The target is 5-hydroxyisourate hydrolase.

Target sequence: MGSEAKHDPKTATLSSHVLDTSLGTPGKALSMKLFVQNEDGSYKALSSHKTNSDGRVKGFPTLVAGVYKLVFDTDGYYKAMNTECFYPECSVVFRTKLGEHYHVPLLVSPFGYTTYRGS

Starting binder: QKLFTFKDLREVIENANFESPEELIEELRRIMREHRLSKQVRGVIRFIISFLEDDTNYNEEEFKEFLEALKQMLDDVSENYEEYERWRRENQ

Folding the sequences together gives this model.
Amino acid sequence: MGSEAKHDPKTATLSSHVLDTSLGTPGKALSMKLFVQNEDGSYKALSSHKTNSDGRVKGFPTLVAGVYKLVFDTDGYYKAMNTECFYPECSVVFRTKLGEHYHVPLLVSPFGYTTYRGS
Amino acid sequence: QKLFTFKDLREVIENANFESPEELIEELRRIMREHRLSKQVRGVIRFIISFLEDDTNYNEEEFKEFLEALKQMLDDVSENYEEYERWRRENQ
């Protein structure tokens, strides 16, 4: 089962993992979108994803160096569970460098979210 | 047996001298074996272990920075959970 982390010096790679801290379980079937920042500061959509039963996304495209944004559809996630969420969405903006892997976790509840940087 | 809380977990991280991710993982697993945990605390512990096992290659300085970030994350999660529980009680 193991995967070998192999960093192509011409790209960056990304993974994400969601925990629902109100339930203590993976944030399964949570939709998110990945954006890249243009030079003018606006964002261009790159891809859309949904977490698996372990709360993970592993199929992100390879990236170049830049500024990116992950937008998590927390409202849709909690609505599917008939729970109101204060956040219509949660987002994490981060920078990438070539040759590195970035783990962007999200710990979410109806009233708060947090993340931390992994590599 | 007394329930092990987010604050207890935060205190373990604060007071221990972990030298490697492997030491932290072993202590987290020991906590899960030896303490009564809420599903929320157990979920966070499992999440941390999974994150560390995803082949993150921290050098010594990066791991120390991770431990500081982890303490902040635990404070955030604890505050969010306490706020949610207060709201739920007041709106029941």

Every structure and binding outcome here is a computer prediction, with no laboratory measurement behind it.

## Variant 1

On this prediction, Y58L with D76H would leave binding about the same. The binder's Tyr58, in a loop, only grazes the target, and leucine makes no lasting contact. On helix 4, histidine gives up Asp76's hydrogen bond to target Thr114. Either that bond matters little or new contacts compensate, such as binder Phe47 meeting target Tyr116. We keep the starting design as the parent.

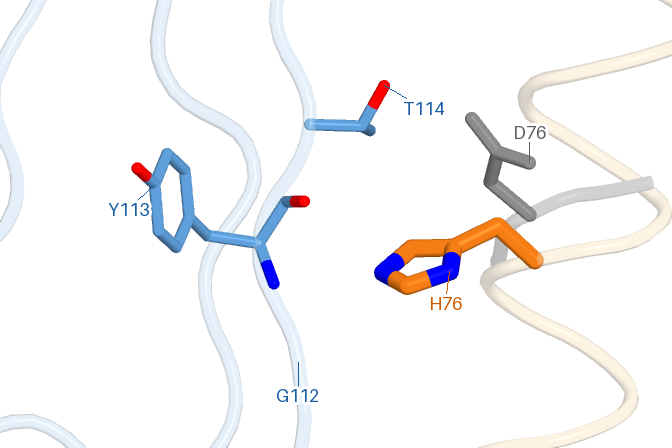
Here is D76H near target Gly112, Tyr113 and Thr114, with the old side chain gray, the new one orange and the target's residues blue. Here and below, any dashes link polar atoms that lie close in one sampled model; the text counts only contacts that most of the models share.

## Variant 2

Once Q40N and F51Y are introduced on helix 3, the design is predicted to become a weaker binder. Asn40 keeps the hydrogen bond to the target's Ser22 backbone and adds one to Thr21. Tyr51 still rests against target His103, Tyr116 and Gly118, and now bonds to the Gly118 backbone. These contacts don't explain the decline, so extra hydrogen bonds are no guarantee of improvement.

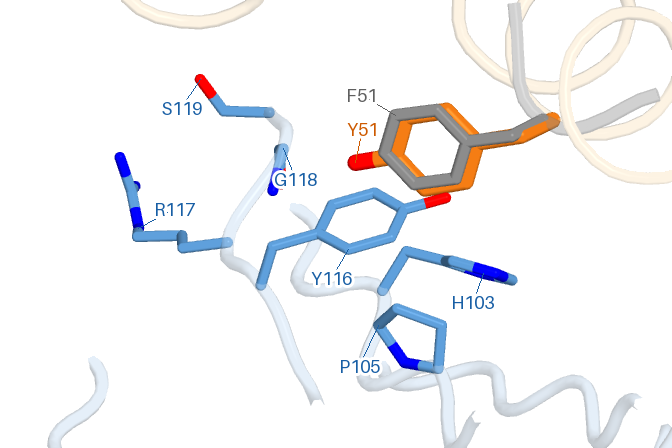
F51Y is shown with target His103, Tyr116 and Gly118.

## Variant 3

Next to the parent, the variant with F47M and A69F is expected to bind worse. The binder's Phe47, on helix 3, covers target His17, Val18, Leu19, Pro105 and Leu107, while Ala69, on helix 4, has no stable contact. The variant cannot be placed reliably on the target. Flexible methionine may cover this largely hydrophobic patch less well than a flat ring, though the bulk added at 69 could also be responsible.

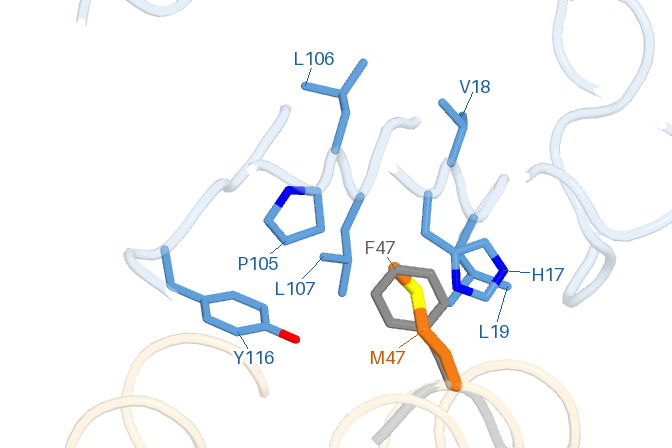
F47M appears beside target His17, Leu19, Pro105 and Leu107.

## Variant 4

If V44Q, S50R and Y58K are tested together, the prediction is that they fall far behind the parent. On the parent's helix 3, Val44 leans on target Leu19 and Ser50 hydrogen-bonds to target Arg56; its Tyr58 is peripheral. With no trustworthy arrangement for the variant, we can only infer the trouble: a polar amide facing leucine, or one positive arginine facing another.

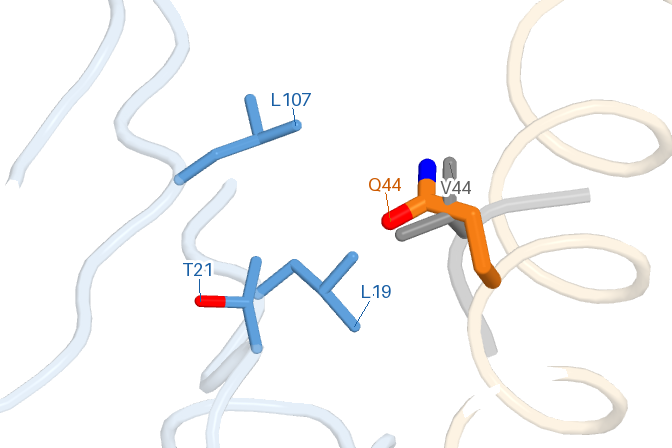
We see V44Q with target Leu19, Thr21 and Leu107.

## Variant 5

In this binder, F47Y, D76E and N80Q reduce predicted binding. Tyr47 hydrogen-bonds to target Tyr116 but loses touch with Val18, Pro105 and Leu107. On helix 4, Glu76 keeps the bond to target Thr114, and Gln80 retains target Gly112 while reaching the Tyr113 backbone. The lost hydrophobic packing looks the likeliest cause, perhaps because the added hydroxyl repositions the ring.

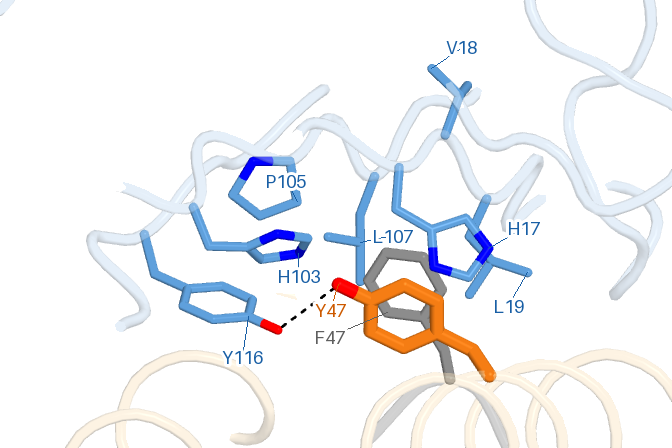
F47Y is drawn with target His17, Leu19, Pro105, Leu107 and Tyr116.

## Variant 6

G43A, F47L and F66L would, on this prediction, make binding much weaker. The parent's Gly43 lightly brushes target Leu19 and Gly24, and its Phe66 lies against target Tyr116. How the variant would sit is uncertain. Removing the rings at 47 and 66 plausibly thins the packing, and a methyl group at 43 might crowd helix 3 against the target.

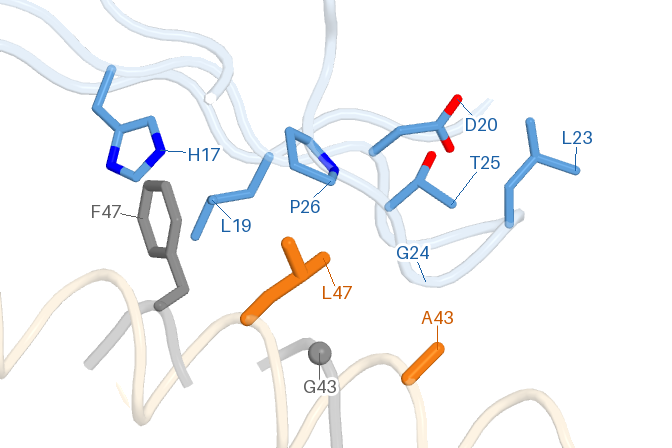
F47L and G43A appear with target His17, Leu19 and Gly24.

## Variant 7

With A69K and M73T introduced on helix 4, we get a tighter predicted binder. Lys69, like the alanine, has no persistent partner. Thr73 keeps methionine's contacts with target Leu107 and Tyr116 and adds Thr114. A compact side chain may fit well there, or lysine may suit an exposed position; we cannot separate the two. This variant becomes the parent.

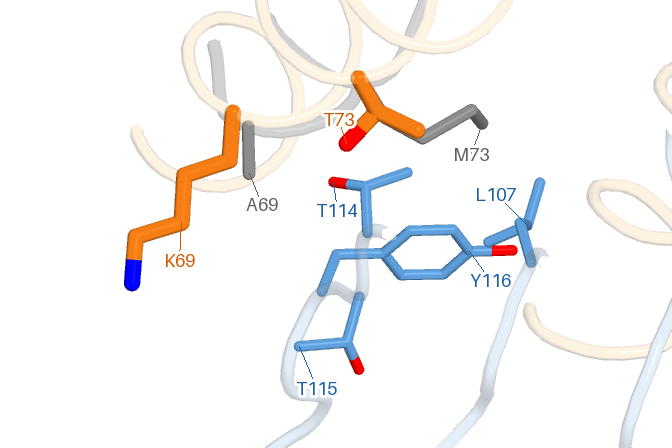
M73T and A69K are shown with target Leu107, Thr114 and Tyr116.

## Variant 8

Compared with this new parent, the F47M and E62D variant is modelled as binding far worse. The binder's Glu62, on helix 4, only skims target Ser119, whereas Phe47 spans the hydrophobic patch and reaches target Tyr116. No dependable binding geometry emerges. Methionine at 47 has now lost alongside different mutations, which casts suspicion on the missing ring.

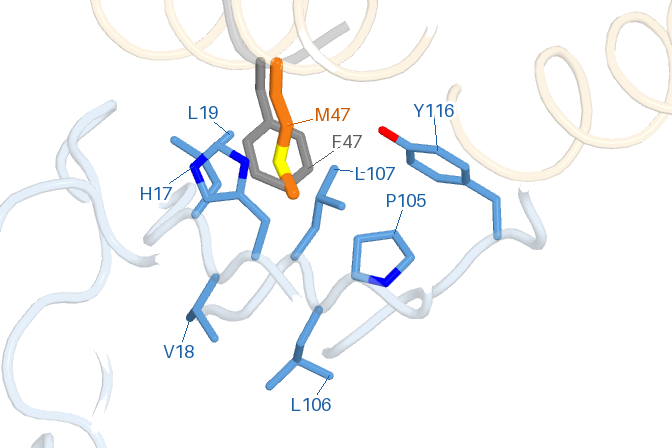
Here F47M is seen with target Leu19, Pro105, Leu107 and Tyr116.

## Variant 9

If we test V44G with F47K, we expect it to come out far behind the parent. Both original side chains touch target Leu19, and the variant has no convincing placement. Glycine removes the side chain and tends to loosen a helix, while lysine brings a charge to a greasy surface. Either could account for the result.

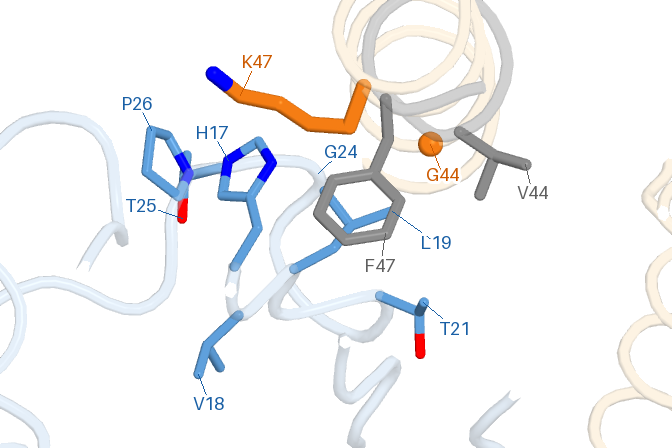
F47K and V44G are drawn near target His17, Leu19 and Thr21.

## Variant 10

Here G43E, F51Y and Y84T sharply reduce computed binding. In the parent, Gly43 passes close to target Leu19 and Gly24, Phe51 lies by target His103, and Tyr84, on helix 4, covers target Pro110 and Phe111. The new complex is too uncertain to read. Glutamate may lack room at 43, threonine may be too small at 84, and tyrosine at 51 has featured in a loss before.

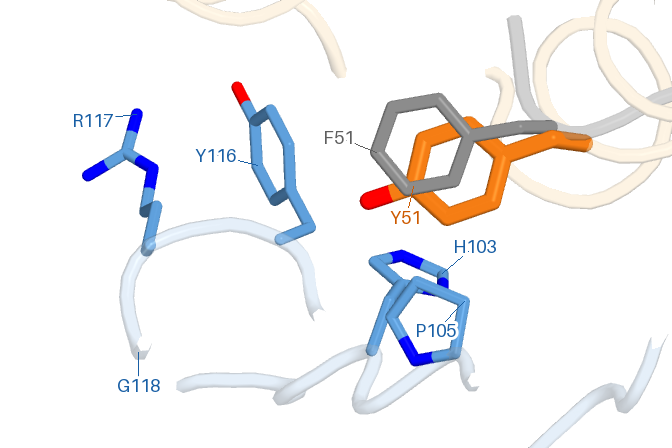
F51Y appears among target His103, Pro105, Tyr116 and Gly118.

## Variant 11

By this prediction, F66Q, V77T and E83A, all on helix 4, would weaken binding. Gln66 trades packing against target Tyr116 for a hydrogen bond to the Gly118 backbone. Thr77 touches target Thr21 as valine does. Ala83 loses glutamate's contact with target Phe111, and binder Tyr84 loses that ring too. Reduced cover of the target's aromatic side chains is a reasonable explanation.

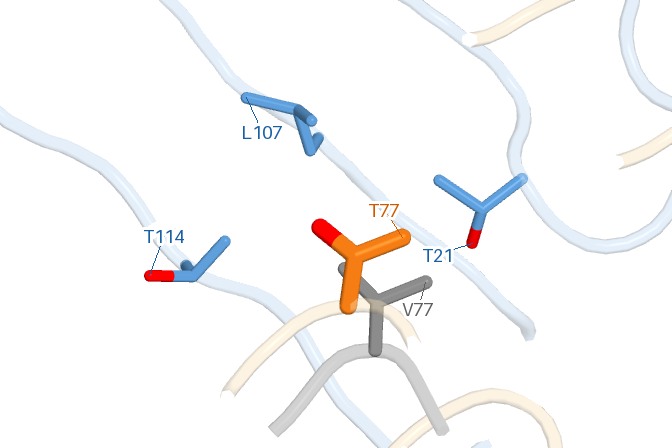
V77T is shown beside target Thr21, Leu107 and Thr114.

## Variant 12

Once F47L and E62L are in place, the design becomes a much weaker binder in the prediction. Position 62 stays marginal, but the binder shifts on the target. Leu47 keeps target Leu19 while leaving Pro105 and Leu107 for Gly24, Thr25 and Pro26, and binder Val44 slides from target Leu19 to Thr21. This suggests that the phenyl ring helps hold helix 3 in register.

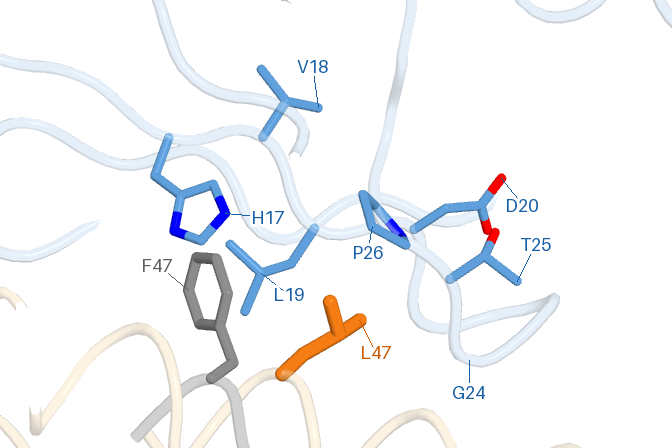
We see F47L with target Leu19, Gly24, Thr25 and Pro26.

## Variant 13

Beside the parent, the variant carrying F51V, D54S and D55E is predicted to bind far worse. The parent's Phe51 and loop residue Asp55 both meet target His103, and its Asp54 forms a salt bridge with target Arg56. The variant's position is unresolved. Shrinking the ring to valine, removing a charge and lengthening the loop's acid may together unsettle this region.

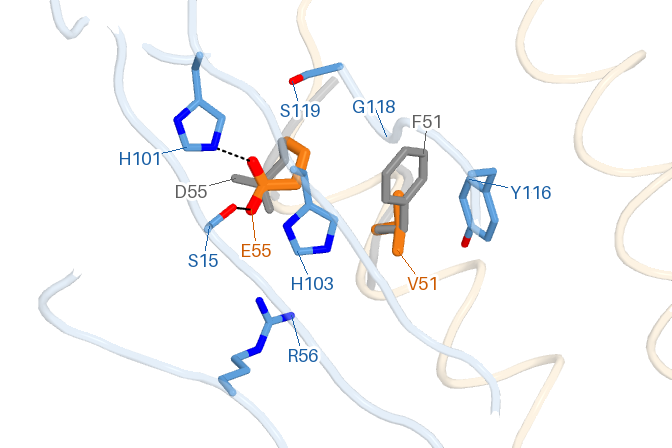
D55E and F51V appear with target Arg56, His103 and Tyr116.

## Variant 14

If tested, F47L with D55N and V77H is expected to trail the parent. The binder shifts again, with Leu47 moving toward target Gly24, Thr25 and Pro26. Asn55 leaves target His103 for the Ser119 backbone, and His77 adds a hydrogen bond to target Thr21 and packing against Ser22 and Phe111. Those additions apparently fail to make up for the displaced helix.

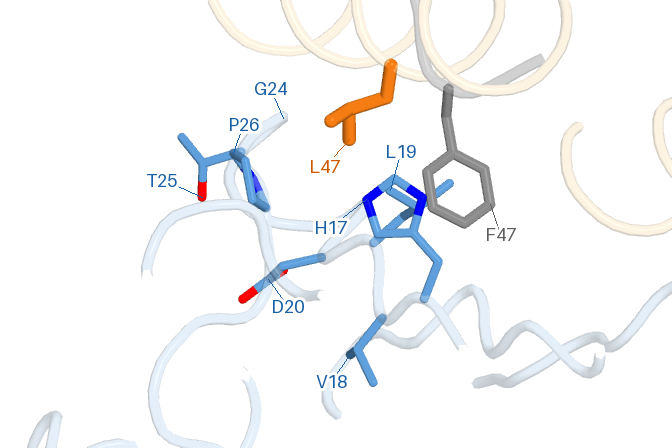
F47L is drawn alongside target His17, Leu19, Gly24 and Pro26.

## Variant 15

In this binder, K39P with D76S boosts predicted binding. Lys39, on helix 3, lies against target Leu23, which proline only brushes. Ser76 drops the aspartate's hydrogen bond to target Thr114, and binder Asp54 loses its salt bridge. The contacts don't account for the gain, although proline might help define the start of a helix. We carry both mutations into the new parent.

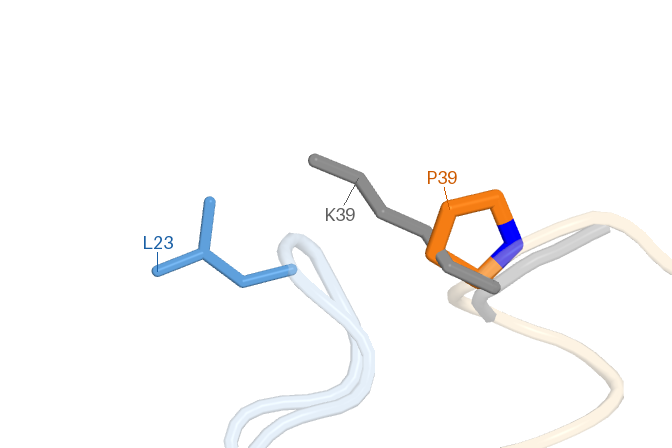
K39P is shown next to target Leu23.

## Variant 16

On this prediction, D55N, T73M and W87R would make binding far weaker. Met73 keeps threonine's contacts with target Leu107 and Tyr116, and Arg87, on helix 4, takes over tryptophan's place against target Phe111. The visible loss is at binder position 55: this parent's aspartate pairs with target Arg56 and touches His103, and asparagine does neither. That may be the cost, even though binder Asp54 regains its bridge to Arg56.

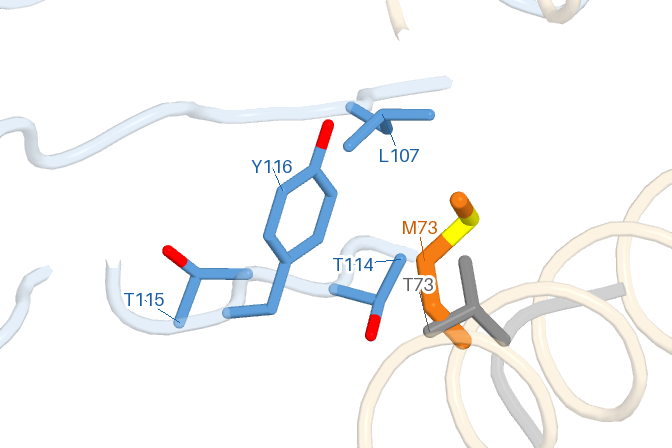
T73M appears with target Leu107, Thr114 and Tyr116.

## Variant 17

After F51E and D55N are introduced, the modelled binder is neither clearly tighter nor clearly weaker. Glu51 replaces the ring's broad packing with hydrogen bonds to target His17, His103 and Tyr116. Asn55 leaves target Arg56 for Ser119, while binder Asp54 picks up the arginine. Gains and losses may be cancelling, and the parent stays as it is.

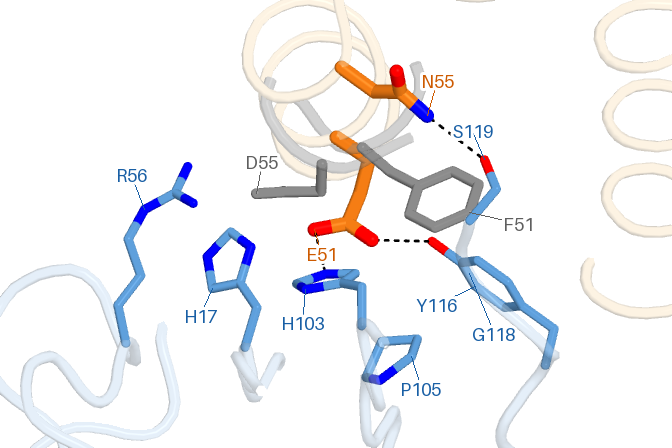
F51E and D55N are seen with target His17, Arg56, His103 and Ser119.

## Variant 18

Next to the parent, the variant with F51E, T73M and W87R is computed to bind better. Glu51 again hydrogen-bonds to target His17, His103 and Tyr116, and now also forms a salt bridge with Arg56, which binder Asp55 relinquishes. Met73 adds contact with target Thr114, Arg87 stays on target Phe111, and Lys69 reaches the target's Arg117 backbone.

T73M and W87R also appear in variant 16, so the contrast comes from having Glu51, keeping Asp55, or both. An acid plausibly suits this cluster of histidines and arginine. All three mutations pass into the parent.

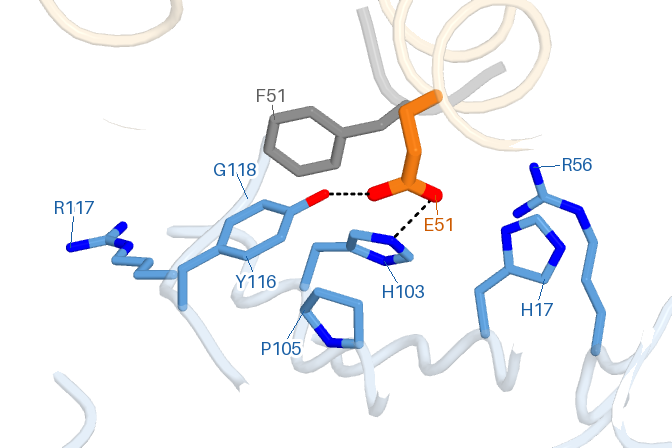
F51E is drawn among target His17, Arg56, His103 and Tyr116.

## Variant 19

If D55N, Y58F and L67K are tested, they are predicted to come out ahead of the parent. Asn55 adds a backbone hydrogen bond to its contact with target Ser119, and Phe58 rests on that serine as tyrosine does. Position 67, on helix 4, has no steady contact before or after. With Glu51 and Asp54 already serving target Arg56, the charge at 55 may now be dispensable, but we cannot credit any single mutation. We keep all three.

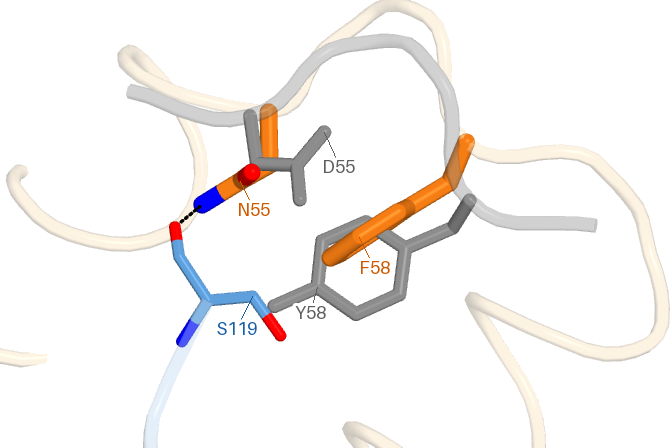
D55N and Y58F are shown beside target Ser119.

## What this target asks of a binder

That last variant is the best overall, and is predicted to bind far better than the start, with a confidently modelled interface. It carries K39P, F51E, D55N, Y58F, L67K, A69K, D76S and W87R, with position 73 back to methionine.

Final binder: QKLFTFKDLREVIENANFESPEELIEELRRIMREHRLSPQVRGVIRFIISELEDNTNFNEEEFKEFKEKLKQMLDSVSENYEEYERRRRENQ

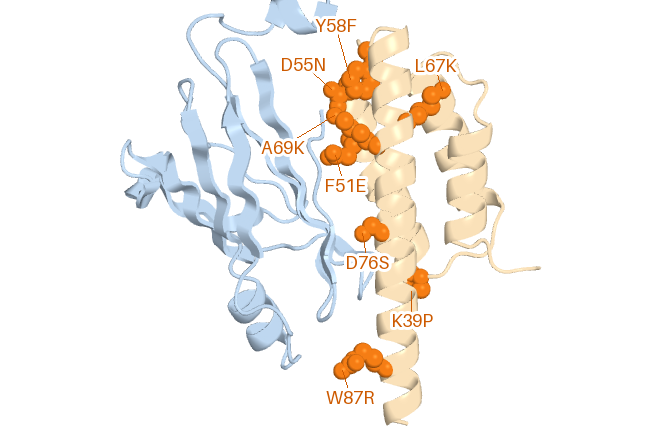
The whole final complex has the target in pale blue, the binder in pale orange and the side chains that differ from the start as orange spheres.

The predictions favor a hydrophobic center on helix 3, with Phe47 against target His17, Leu19 and Leu107, and Val44 beside it on Leu19. Every variant that replaces Phe47 falls behind, although each carries other mutations too. Nearby, binder Gln40 offers an amide to the target's Ser22 backbone.

Further along, they favor polar and acidic side chains. The binder's Glu51 meets target His17 and His103, and joins Ser50 and Asp54 around target Arg56. In the binder's loop, Asn55 and aromatic Phe58 meet target Ser119.

On helix 4, they favor nonpolar packing from Met73 and Val77 around target Leu107, though threonine also serves at 73. Aromatic Tyr84 and the long side chain of Arg87 cover target Phe111. Lys69 bonds to the target's Arg117 backbone, and small, polar Ser76 ends up bonded to target Thr114.

The predictions argue against combinations that strip the hydrophobic side chains from binder positions 44 and 47, enlarge Gly43, or uncover target Phe111. Above all, they favor keeping the central packing intact and building hydrogen bonds and salt bridges around it.